Biochemist: Which surface of the target, a GIY-YIG domain-containing protein, does this antibody Fv cover?

The target sequence is: MEEKKETIQKNYTYILKCSDGTLYTGWTNDLTKRLKAHNDGRGARYTKTRRPVALAYYESFCSKEEAMRREYEIKHLTRKEKEKLIQNQKENPA

The starting design is: VH: EVQLVQSGAEVKKPGSSVKVSCKASGGSFKFHLISWVRQAPGQGLEWMGGIEPISGAANYAQKFQGRVTITADESTSTAYMELSSLRSEDTAVYYCAREPIVKTGSSSNDYSWGQGTLVTVSS VL: NFMLTQPHSVSESPGKTVTISCTRSSGSIGDYDVYWYQQRPGSAPTTVIYRNSYRPSGVPDRFSGSIDSSSNSASLTISGLKTEDEADYYCQSKGSSPFTTVFGGGTKLTVL

Co-folded model of the target and the binder:
């Protein structure tokens, strides 16, 4: 009996830094595709006129609902709070 | 340690173009910024531009705008820098450097430099 | 655009401590990560400090980085100087636009 490997769909909440220095928050289930869309001018009205945009922050989730909830939370943070979130990201130890 | 391996030295005539490659061995570019930095003989480090391969976005130093194109191929973990309309003052060692674009999931192993590529422009 | 200013050269004896400064001309030093690079003659640069104060694996703990908001500067401190520390040192930081990057002019460290 051949066991099928399950592909785990990741979902992301992310922050972009825009060309004017402002921040944009979104969610997606395909981070590569979404970031490319933003820089191709197909992502959002806000980012279209503020290209290039660069990834500054992300969180991964197993469910779309978690990513969407986190996006809502982050959108309601002040600029200073978003900057703190970006600055305090964890990294793997050396 | 992840290594960035660059293409070999080149000798070019004024007015021509050069394309230097930078391959990440043992790693991927997915969450990395790739920067190109040059150093003329006896001079300091000079940023030329960079690319975020996951998004395809690139930006360039004003001095090089219009002459430099930076691209990346994530499937081969290779970045490229092409400099056109070469002049004798473009004689330099060209470096690529890698850094994480986000801290989450990154490690100290994600900060590395290529060995450098000497480009000599002479008539 | 902004500038990062470093002293042209510093020198100190083996076993002593040296500090190399890196002063930012506009914008707050604390708002943008600072990196430090070592370059020995004839060699590619290597990263000795990332994100203000962290060391990559393999960099001795006698290398440390700090920032000082009051002087709008970053510092690389090397204690217990060894002759192999003789090199050029560059600071680097970023601007407000994505990818915008500036290097300091570099500091030649002589270990006498």
């Amino acid at each position: 009996m051949e066991e099928k490997k399950e592909t785990i769909q990741k979902n992301y909440t992310y922050i972009l830094k825009c060309s004017d220095g402002t921040l944009y928050t979104g969610w997606t289930n395909d981070l590569t595709k979404r970031l490319k869309a933003h820089n191709d001018g197909r992502g959002a009205r806000y980012t279209k006129t503020r290209r290039p945009v660069a990834l500054a922050y992300y969180e991964s989730f197993c469910s779309k609902e978690e990513a969407m909830r986190r996006e809502y939370e982050i959108k309601h943070l002040t600029r200073k709070e978003k900057e703190k979130l970006i600055q305090n990201q964890k990294e793997n130890p050396a | 340690e992840v290594q960035l391996v660059q293409s070999g030295a080149e000798v070019k005539k004024p007015g021509s173009s050069v394309k230097v490659s930078c391959k990440a061995s043992g790693g991927s570019f997915k969450f990395h910024l790739i920067s190109w930095v040059r150093q003329a003989p006896g001079q300091g480090l000079e940023w030329m531009g960079g690319i975020e391969p996951i998004s395809g976005a690139a930006n360039y130093a004003q001095k090089f705008q219009g002459r430099v194109t930076i691209t990346a191929d994530e499937s081969t973990s290779t970045a490229y820098m092409e400099l056109s309309s070469l002049r004798s003052e473009d004689t330099a060692v060209y470096y690529c450097a890698r850094e994480p674009i986000v801290k989450t999931g990154s490690s100290s192993n994600d900060y590395s430099w290529g060995q450098g590529t000497l480009v000599t422009v002479s008539s | 655009n902004f500038m990062l200013t470093q002293p042209h050269s510093v020198s100190e004896s083996p076993g002593k401590t040296v500090t190399i400064s890196c002063t930012r001309s506009s914008g707050s030093i604390g708002d943008y990560d600072v990196y430090w690079y070592q370059q020995r003659p004839g060699s590619a640069p290597t990263t000795v400090i990332y994100r203000n104060s962290y060391r990559p694996s393999g960099v001795p703990d006698r290398f440390s980085g700090s920032i000082d908001s009051s002087s709008n500067s970053a510092s690389l401190t090397i204690s217990g100087l060894k002759t192999e520390d003789e090199a050029d040192y560059y600071c680097q930081s970023k601007g407000s636009s994505p990818f915008t990057t500036v290097f300091g002019g570099g500091t030649k460290l002589t270990v006498l």

Structural biologist: It covers the target's strand from A54 to Y58, the helix carrying L31 and L35, and loop residues such as S19 and Q89. All structures and binding effects here are computed, not measured. Numbering runs sequentially along each chain, without an antibody scheme.

Biochemist: Heavy-chain I54, in CDR-H2, rests against target L31, T32 and L35. Would the antibody bind better or worse after I54N?

Structural biologist: Worse, by prediction. The pose changes, and the asparagine only grazes target K17, A54 and K90. A polar amide probably suits the helix's leucines poorly.

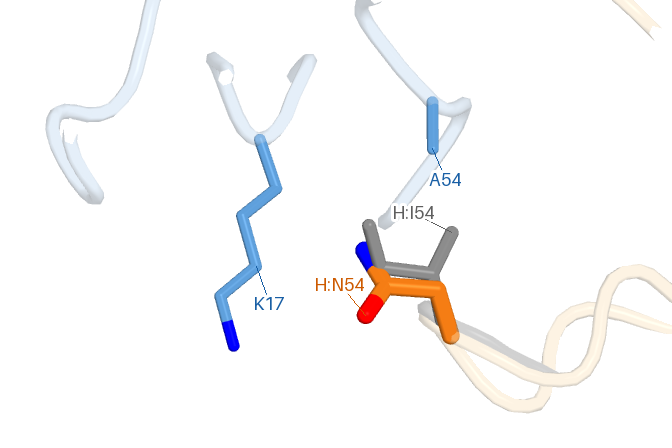
Heavy-chain I54N near target K17 and A54, with the old binder overlaid on the new pose (old side chain gray, new orange, target blue). Here and below, any dashes link polar atoms that lie close in one sampled model; a bond that most other predictions lack is treated as absent in the text.

Biochemist: In CDR-H3, heavy-chain G105 brushes target E91 and N92, and heavy-chain S106 brushes E91. Do G105Y and S106L together reduce affinity?

Structural biologist: Yes, predicted affinity falls sharply, and no reliable pose emerges. Two bulky side chains may crowd or reshape the loop.

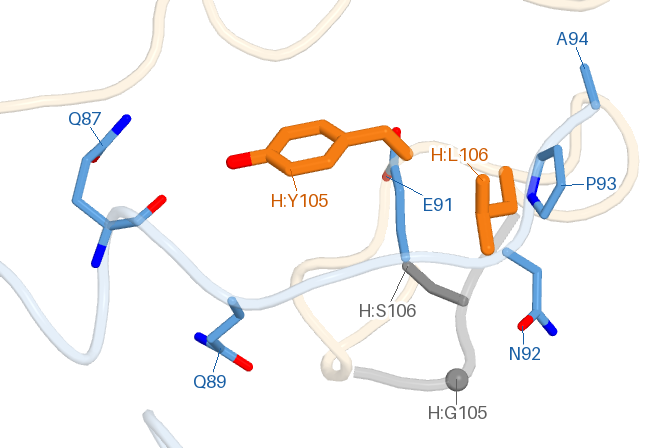
Heavy-chain G105Y and S106L, overlaid near target Q89, E91 and N92.

Biochemist: Heavy-chain A57 skims target N39, P52 and V53, while heavy-chain K103 leans on target Q89. Is binding lower or higher after A57G with K103A?

Structural biologist: Much lower in the model, with an uncertain pose. Alanine may not reach Q89, but the two effects cannot be separated.

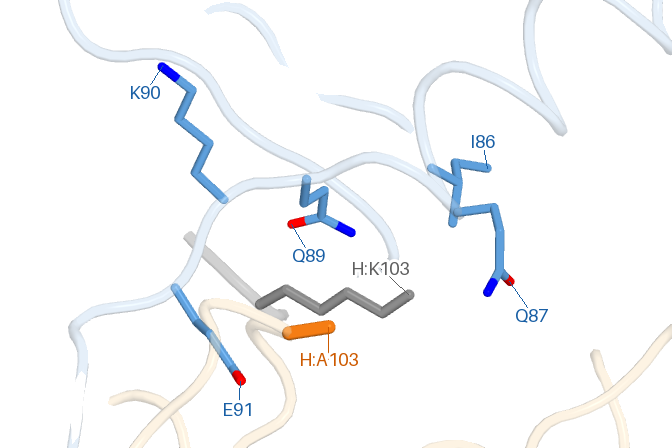
Heavy-chain K103A, overlaid near target Q87, Q89 and E91.

Biochemist: Heavy-chain S55 sits against target L35. Would you estimate that S55F improves, impairs or maintains binding?

Structural biologist: It is predicted to impair binding severely, leaving no dependable pose. A phenyl ring is probably too large so close to the helix.

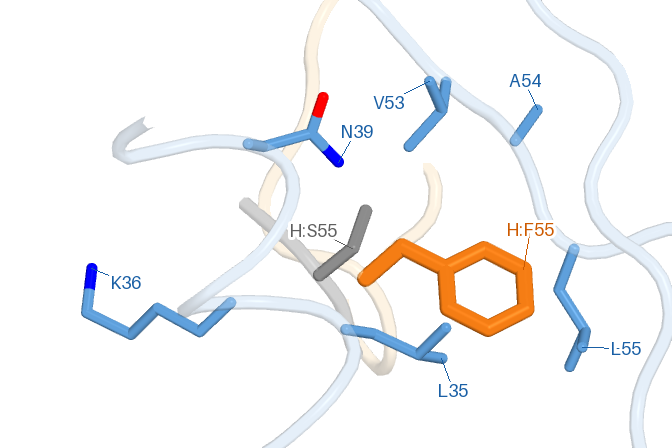
Heavy-chain S55F, overlaid near target L35, K36 and N39.

Biochemist: Take heavy-chain A57G, beside target N39, with heavy-chain Y111I, whose tyrosine makes no lasting target contact. Would this mutant bind better or worse?

Structural biologist: Far worse, the prediction suggests, and its placement is unclear. The tyrosine might support the shape of CDR-H3, but the contacts offer no explanation.

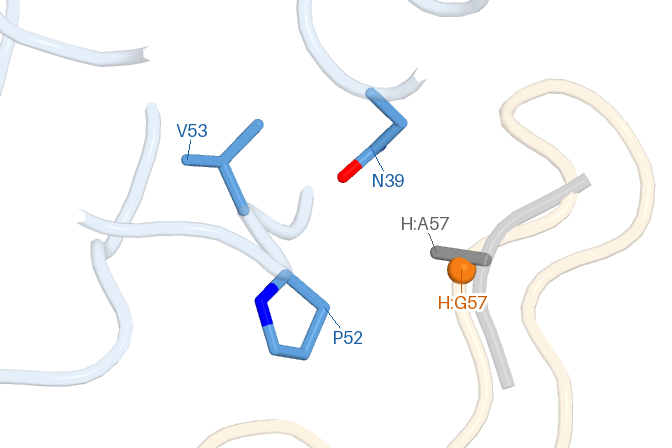
Heavy-chain A57G, overlaid near target N39, P52 and V53.

Biochemist: Heavy-chain K103D replaces the lysine on target Q89, and light-chain S57Y replaces a CDR-L2 serine with no stable contact. Do they reduce affinity?

Structural biologist: Yes, computed affinity drops steeply, without a settled pose. A short, negative aspartate near target E91 could be unfavorable, though the tyrosine may contribute.

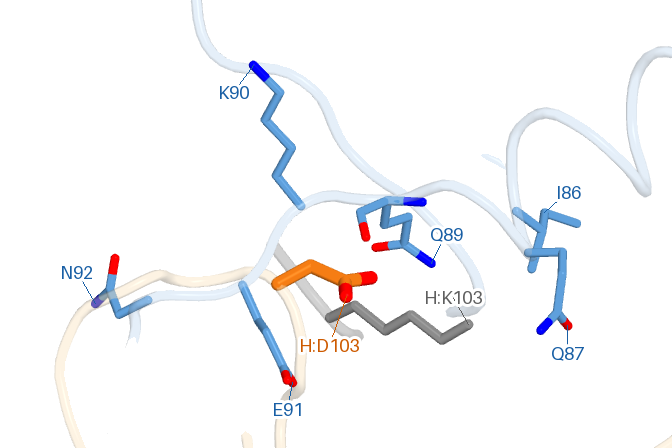
Heavy-chain K103D, overlaid near target Q89, K90 and E91.

Biochemist: Heavy-chain S55P changes the serine against target L35, and light-chain Y50F changes a framework residue without persistent target contact. Is binding lower or higher?

Structural biologist: Predicted binding is far lower, and the pose is unreliable. Proline restricts the backbone and removes its amide hydrogen, which might distort CDR-H2, but it is not tested alone.

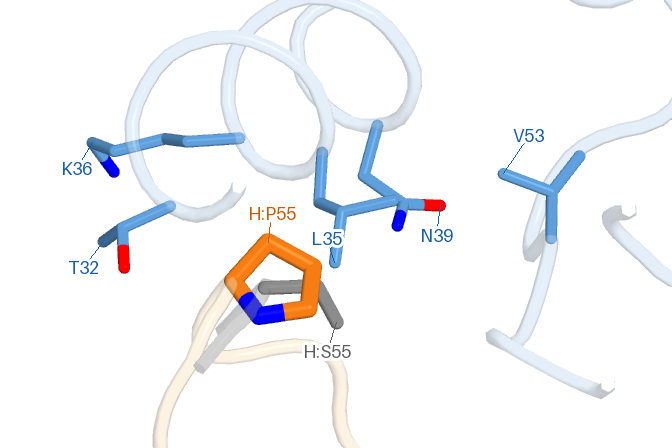
Heavy-chain S55P, overlaid near target T32, L35 and N39.

Biochemist: What is your estimate for heavy-chain I54L, at the contact with target L31, T32 and L35, plus heavy-chain S107N, whose serine has no regular target partner?

Structural biologist: They are expected to impair binding greatly, with no trustworthy pose. Leucine is still hydrophobic, so either its different branching matters or the asparagine disturbs CDR-H3, as far as I can infer.

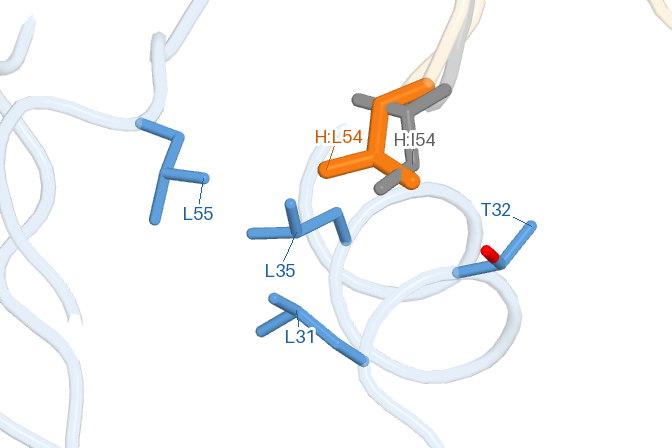
Heavy-chain I54L with target L31, T32, L35 and L55.

Biochemist: Would binding be better or worse with heavy-chain A57G and K103G, removing side chains beside target N39 and Q89 respectively?

Structural biologist: Much worse, as modelled, and the pose is unresolved. Two extra glycines may leave the loops too flexible.

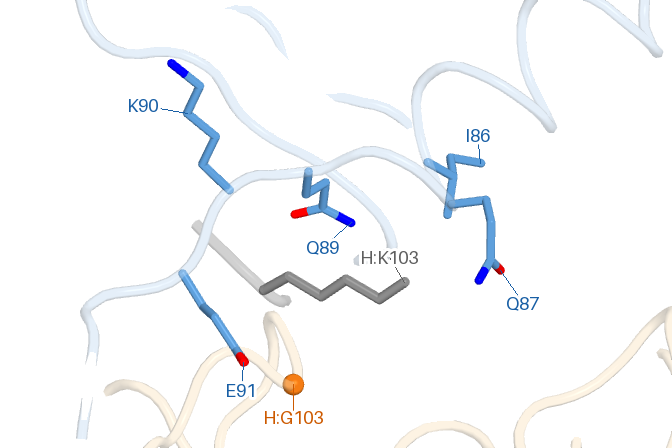
Heavy-chain K103G, overlaid near target Q87, Q89 and E91.

Biochemist: Do heavy-chain S55V and K103Q, at the contacts with target L35 and Q89, reduce affinity?

Structural biologist: Yes, the predicted loss is large, with no clear pose. Branched valine may crowd the helix, and glutamine removes a positive charge. Either could matter.

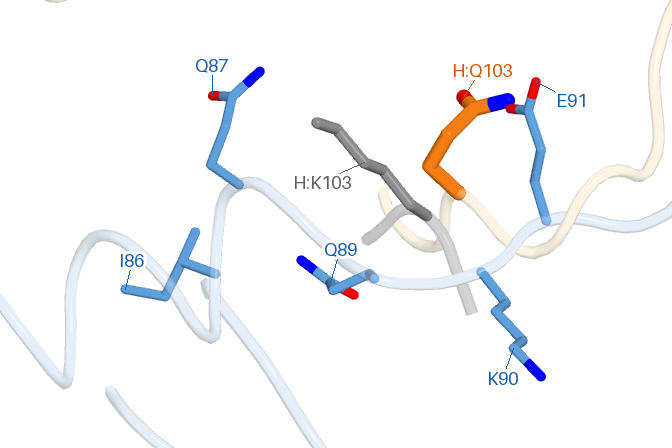
Heavy-chain K103Q, overlaid near target Q89, K90 and E91.

Biochemist: Light-chain P98, in CDR-L3, nestles against target C18, S19 and A54. Is binding lower or higher after P98S?

Structural biologist: Far lower by computation, and the antibody cannot be placed reliably. The proline ring probably supplies both a nonpolar surface and loop rigidity that serine lacks.

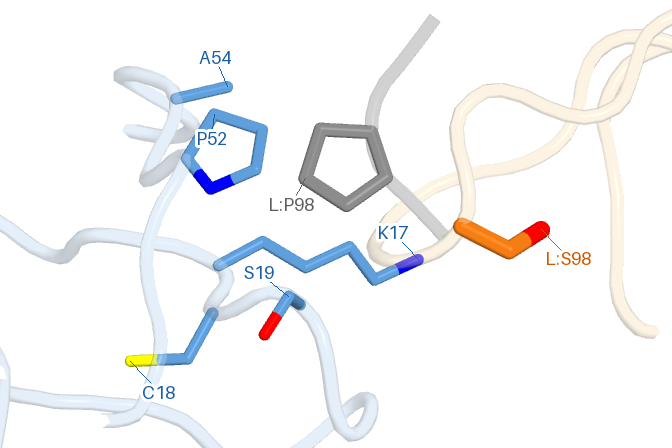
Light-chain P98S, overlaid near target C18, S19 and A54.

Biochemist: Heavy-chain F31, in CDR-H1, lies on target L55 and Y58, while light-chain Y50 has no consistent contact. What do you estimate for heavy-chain F31V with light-chain Y50K?

Structural biologist: A large predicted impairment, with the pose in doubt. Valine probably cannot span both target residues as the ring does, although the new framework charge may also hurt.

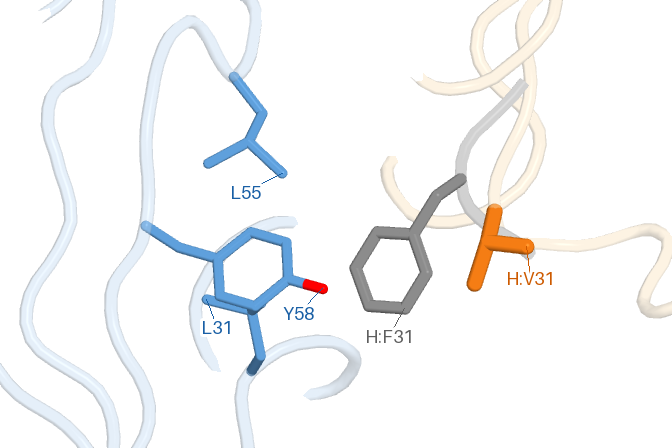
Heavy-chain F31V, overlaid near target L31, L55 and Y58.

Biochemist: Would the antibody bind better or worse after heavy-chain K103E and S106K, where lysine meets target Q89 and serine grazes target E91?

Structural biologist: Worse, according to the prediction, so the starting sequence remains the best design so far. Without a credible pose, I cannot say how either new charge sits relative to E91.

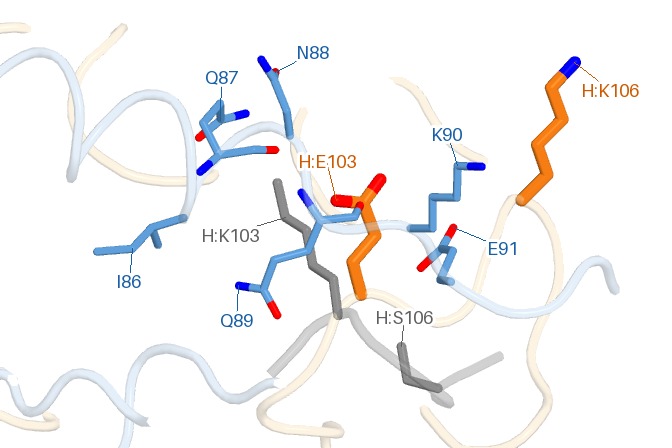
Heavy-chain K103E and S106K, overlaid near target Q89, K90 and E91.

Biochemist: Heavy-chain V102 covers target L55 through Y58, and light-chain S97 hydrogen-bonds to the backbone of target S19. Does heavy-chain V102F with light-chain S97V reduce affinity?

Structural biologist: No, predicted affinity increases, making this the best design so far. The phenylalanine contacts target L55, A56 and Y58, loses Y57, and reaches Q89 and P93. Heavy-chain T104 gains a hydrogen bond to the Q89 backbone as heavy-chain K103 lets go of that residue. The light-chain valine merely brushes S19. The ring's wider reach plausibly outweighs the lost serine bond, but neither mutation is isolated.

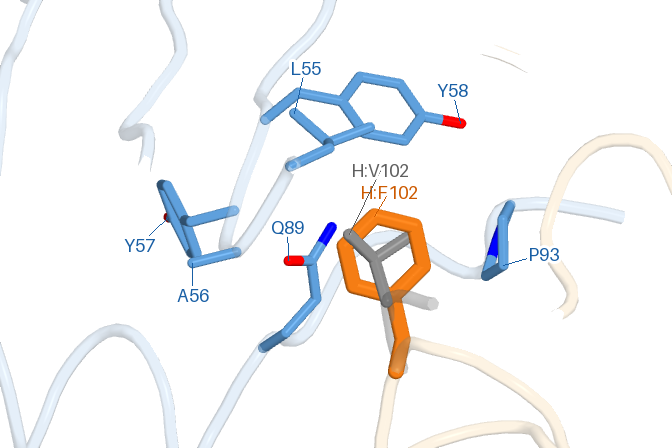
Heavy-chain V102F with target L55, A56, Y58, Q89 and P93.

Biochemist: On that background, heavy-chain A57 skims target N39, P52 and V53, and heavy-chain N59 just reaches P52. Is binding lower or higher after A57G with N59Y?

Structural biologist: Higher in the model, so both are carried forward. The tyrosine settles against P52, while the glycine only grazes N39. Heavy-chain S55 gains a hydrogen bond to N39, and heavy-chain I54 loses target L31. Aromatic rings pair well with proline, and glycine may make room. A57G also appears in three poorer mutants, so its accompanying mutations seem to matter.

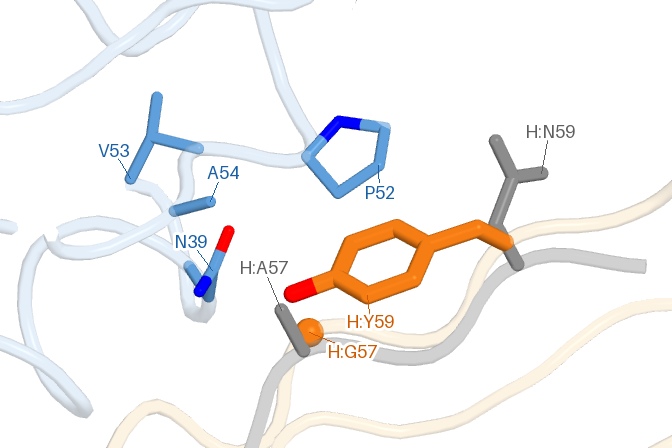
Heavy-chain A57G and N59Y with target N39, P52, V53 and A54.

Biochemist: Heavy-chain A58 lightly touches target P52. Would A58I improve, impair or maintain binding?

Structural biologist: It is expected to impair binding heavily against the best design so far, and no firm pose results. Isoleucine's hydrophobic bulk may disturb this stretch of CDR-H2.

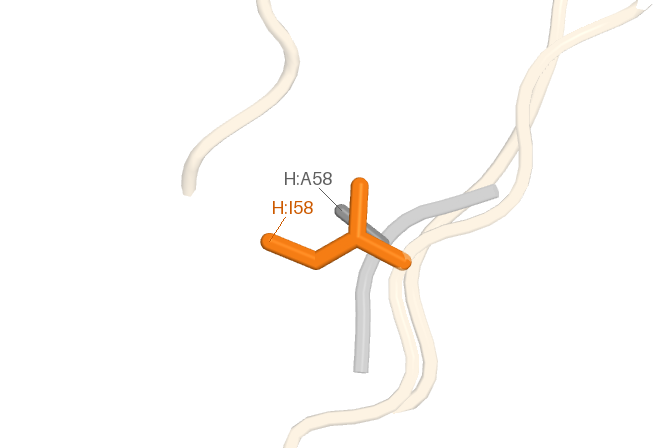
Heavy-chain A58I overlaid on the earlier pose, with no target residue close enough to draw.

Biochemist: Heavy-chain G57 grazes target N39, and light-chain S96 grazes target K17 and G21. Would binding be better or worse after heavy-chain G57H with light-chain S96W?

Structural biologist: Far worse by prediction, despite new contacts. The histidine presses on target N39 and P52. The tryptophan lies against target K17, G21 and L23 and hydrogen-bonds to the C18 backbone. Heavy-chain Y59 bonds to the target's V53 backbone, and heavy-chain I54 trades target T32 for L31. However, heavy-chain S55 loses its hydrogen bonds to N39, and heavy-chain K103 approaches the likewise positive K17. Those costs may outweigh the added packing.

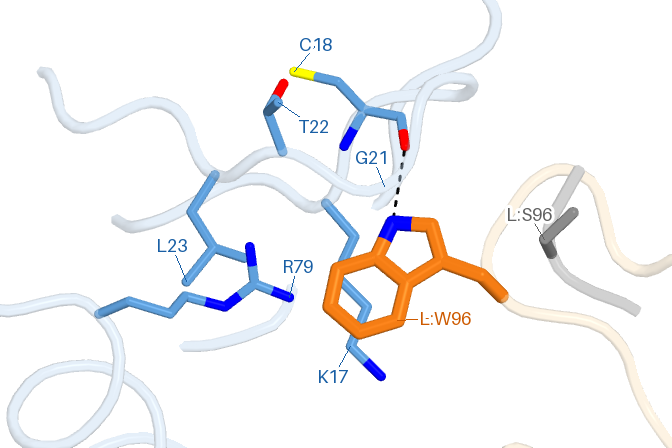
Light-chain S96W near target K17, C18, G21 and L23, with the old binder overlaid on the new pose.

Biochemist: Back on the best design so far, with heavy-chain A58 brushing target P52, does A58T reduce affinity?

Structural biologist: No, computed affinity rises, and the mutation is kept. Threonine still only brushes P52, and heavy-chain I54 loses target T32, so the contacts do not explain the gain. Being smaller and more polar than isoleucine, threonine might support the loop without crowding it.

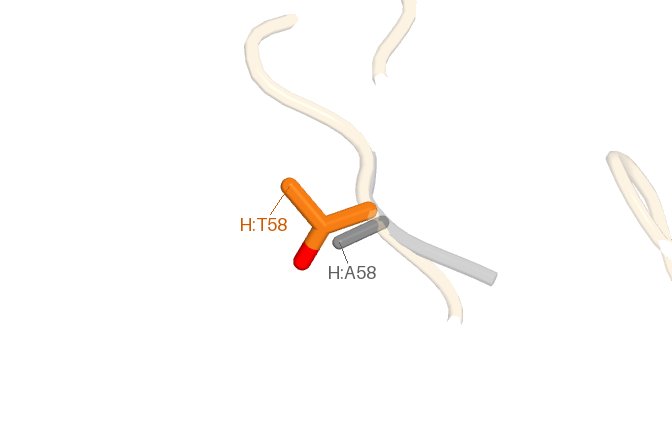
Heavy-chain A58T, with no target residue close enough to draw.

Biochemist: Which design is best overall?

Structural biologist: That mutant, which combines heavy-chain A57G, A58T, N59Y and V102F with light-chain S97V. It is predicted to bind far better than the start, with a confidently modelled interface.

Its sequence is: VH: EVQLVQSGAEVKKPGSSVKVSCKASGGSFKFHLISWVRQAPGQGLEWMGGIEPISGGTYYAQKFQGRVTITADESTSTAYMELSSLRSEDTAVYYCAREPIFKTGSSSNDYSWGQGTLVTVSS VL: NFMLTQPHSVSESPGKTVTISCTRSSGSIGDYDVYWYQQRPGSAPTTVIYRNSYRPSGVPDRFSGSIDSSSNSASLTISGLKTEDEADYYCQSKGSVPFTTVFGGGTKLTVL

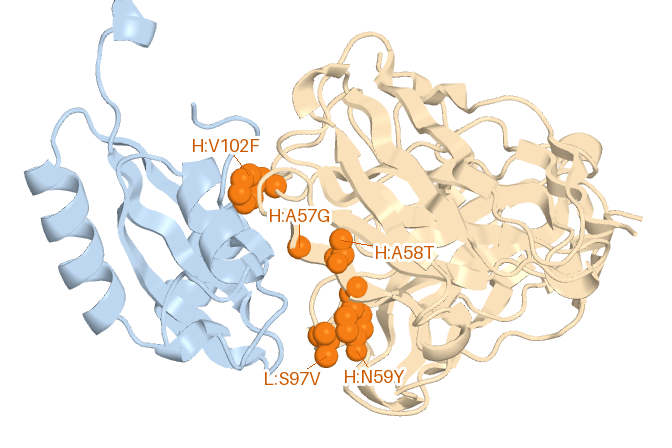
The final complex, with the target pale blue, the binder pale orange, and side chains that differ from the start as orange spheres.

Biochemist: What does this target want from a binder?

Structural biologist: The predictions favor hydrophobic cover for its strand. Aromatic heavy-chain F31 and F102 share target L55 and Y58, heavy-chain I101 adds to L55, and heavy-chain I54 bridges L55 and L35. Heavy-chain Y59 and light-chain V97 and F99 gather around target P52, while light-chain P98 fits against target C18, S19 and A54. Polar residues supply hydrogen bonds: heavy-chain E52 and T104 to the backbones of target L55 and Q89, and heavy-chain S55 to target N39.

They also favor keeping heavy-chain positions 55, 57 and 58 compact, with serine, glycine and threonine. The clearest things to avoid are asparagine at heavy-chain 54, bulky hydrophobic residues at heavy-chain 55 or 58, and serine in place of light-chain P98. More tentatively, they disfavor extra packing that costs hydrogen bonds to target N39 and brings like charges together.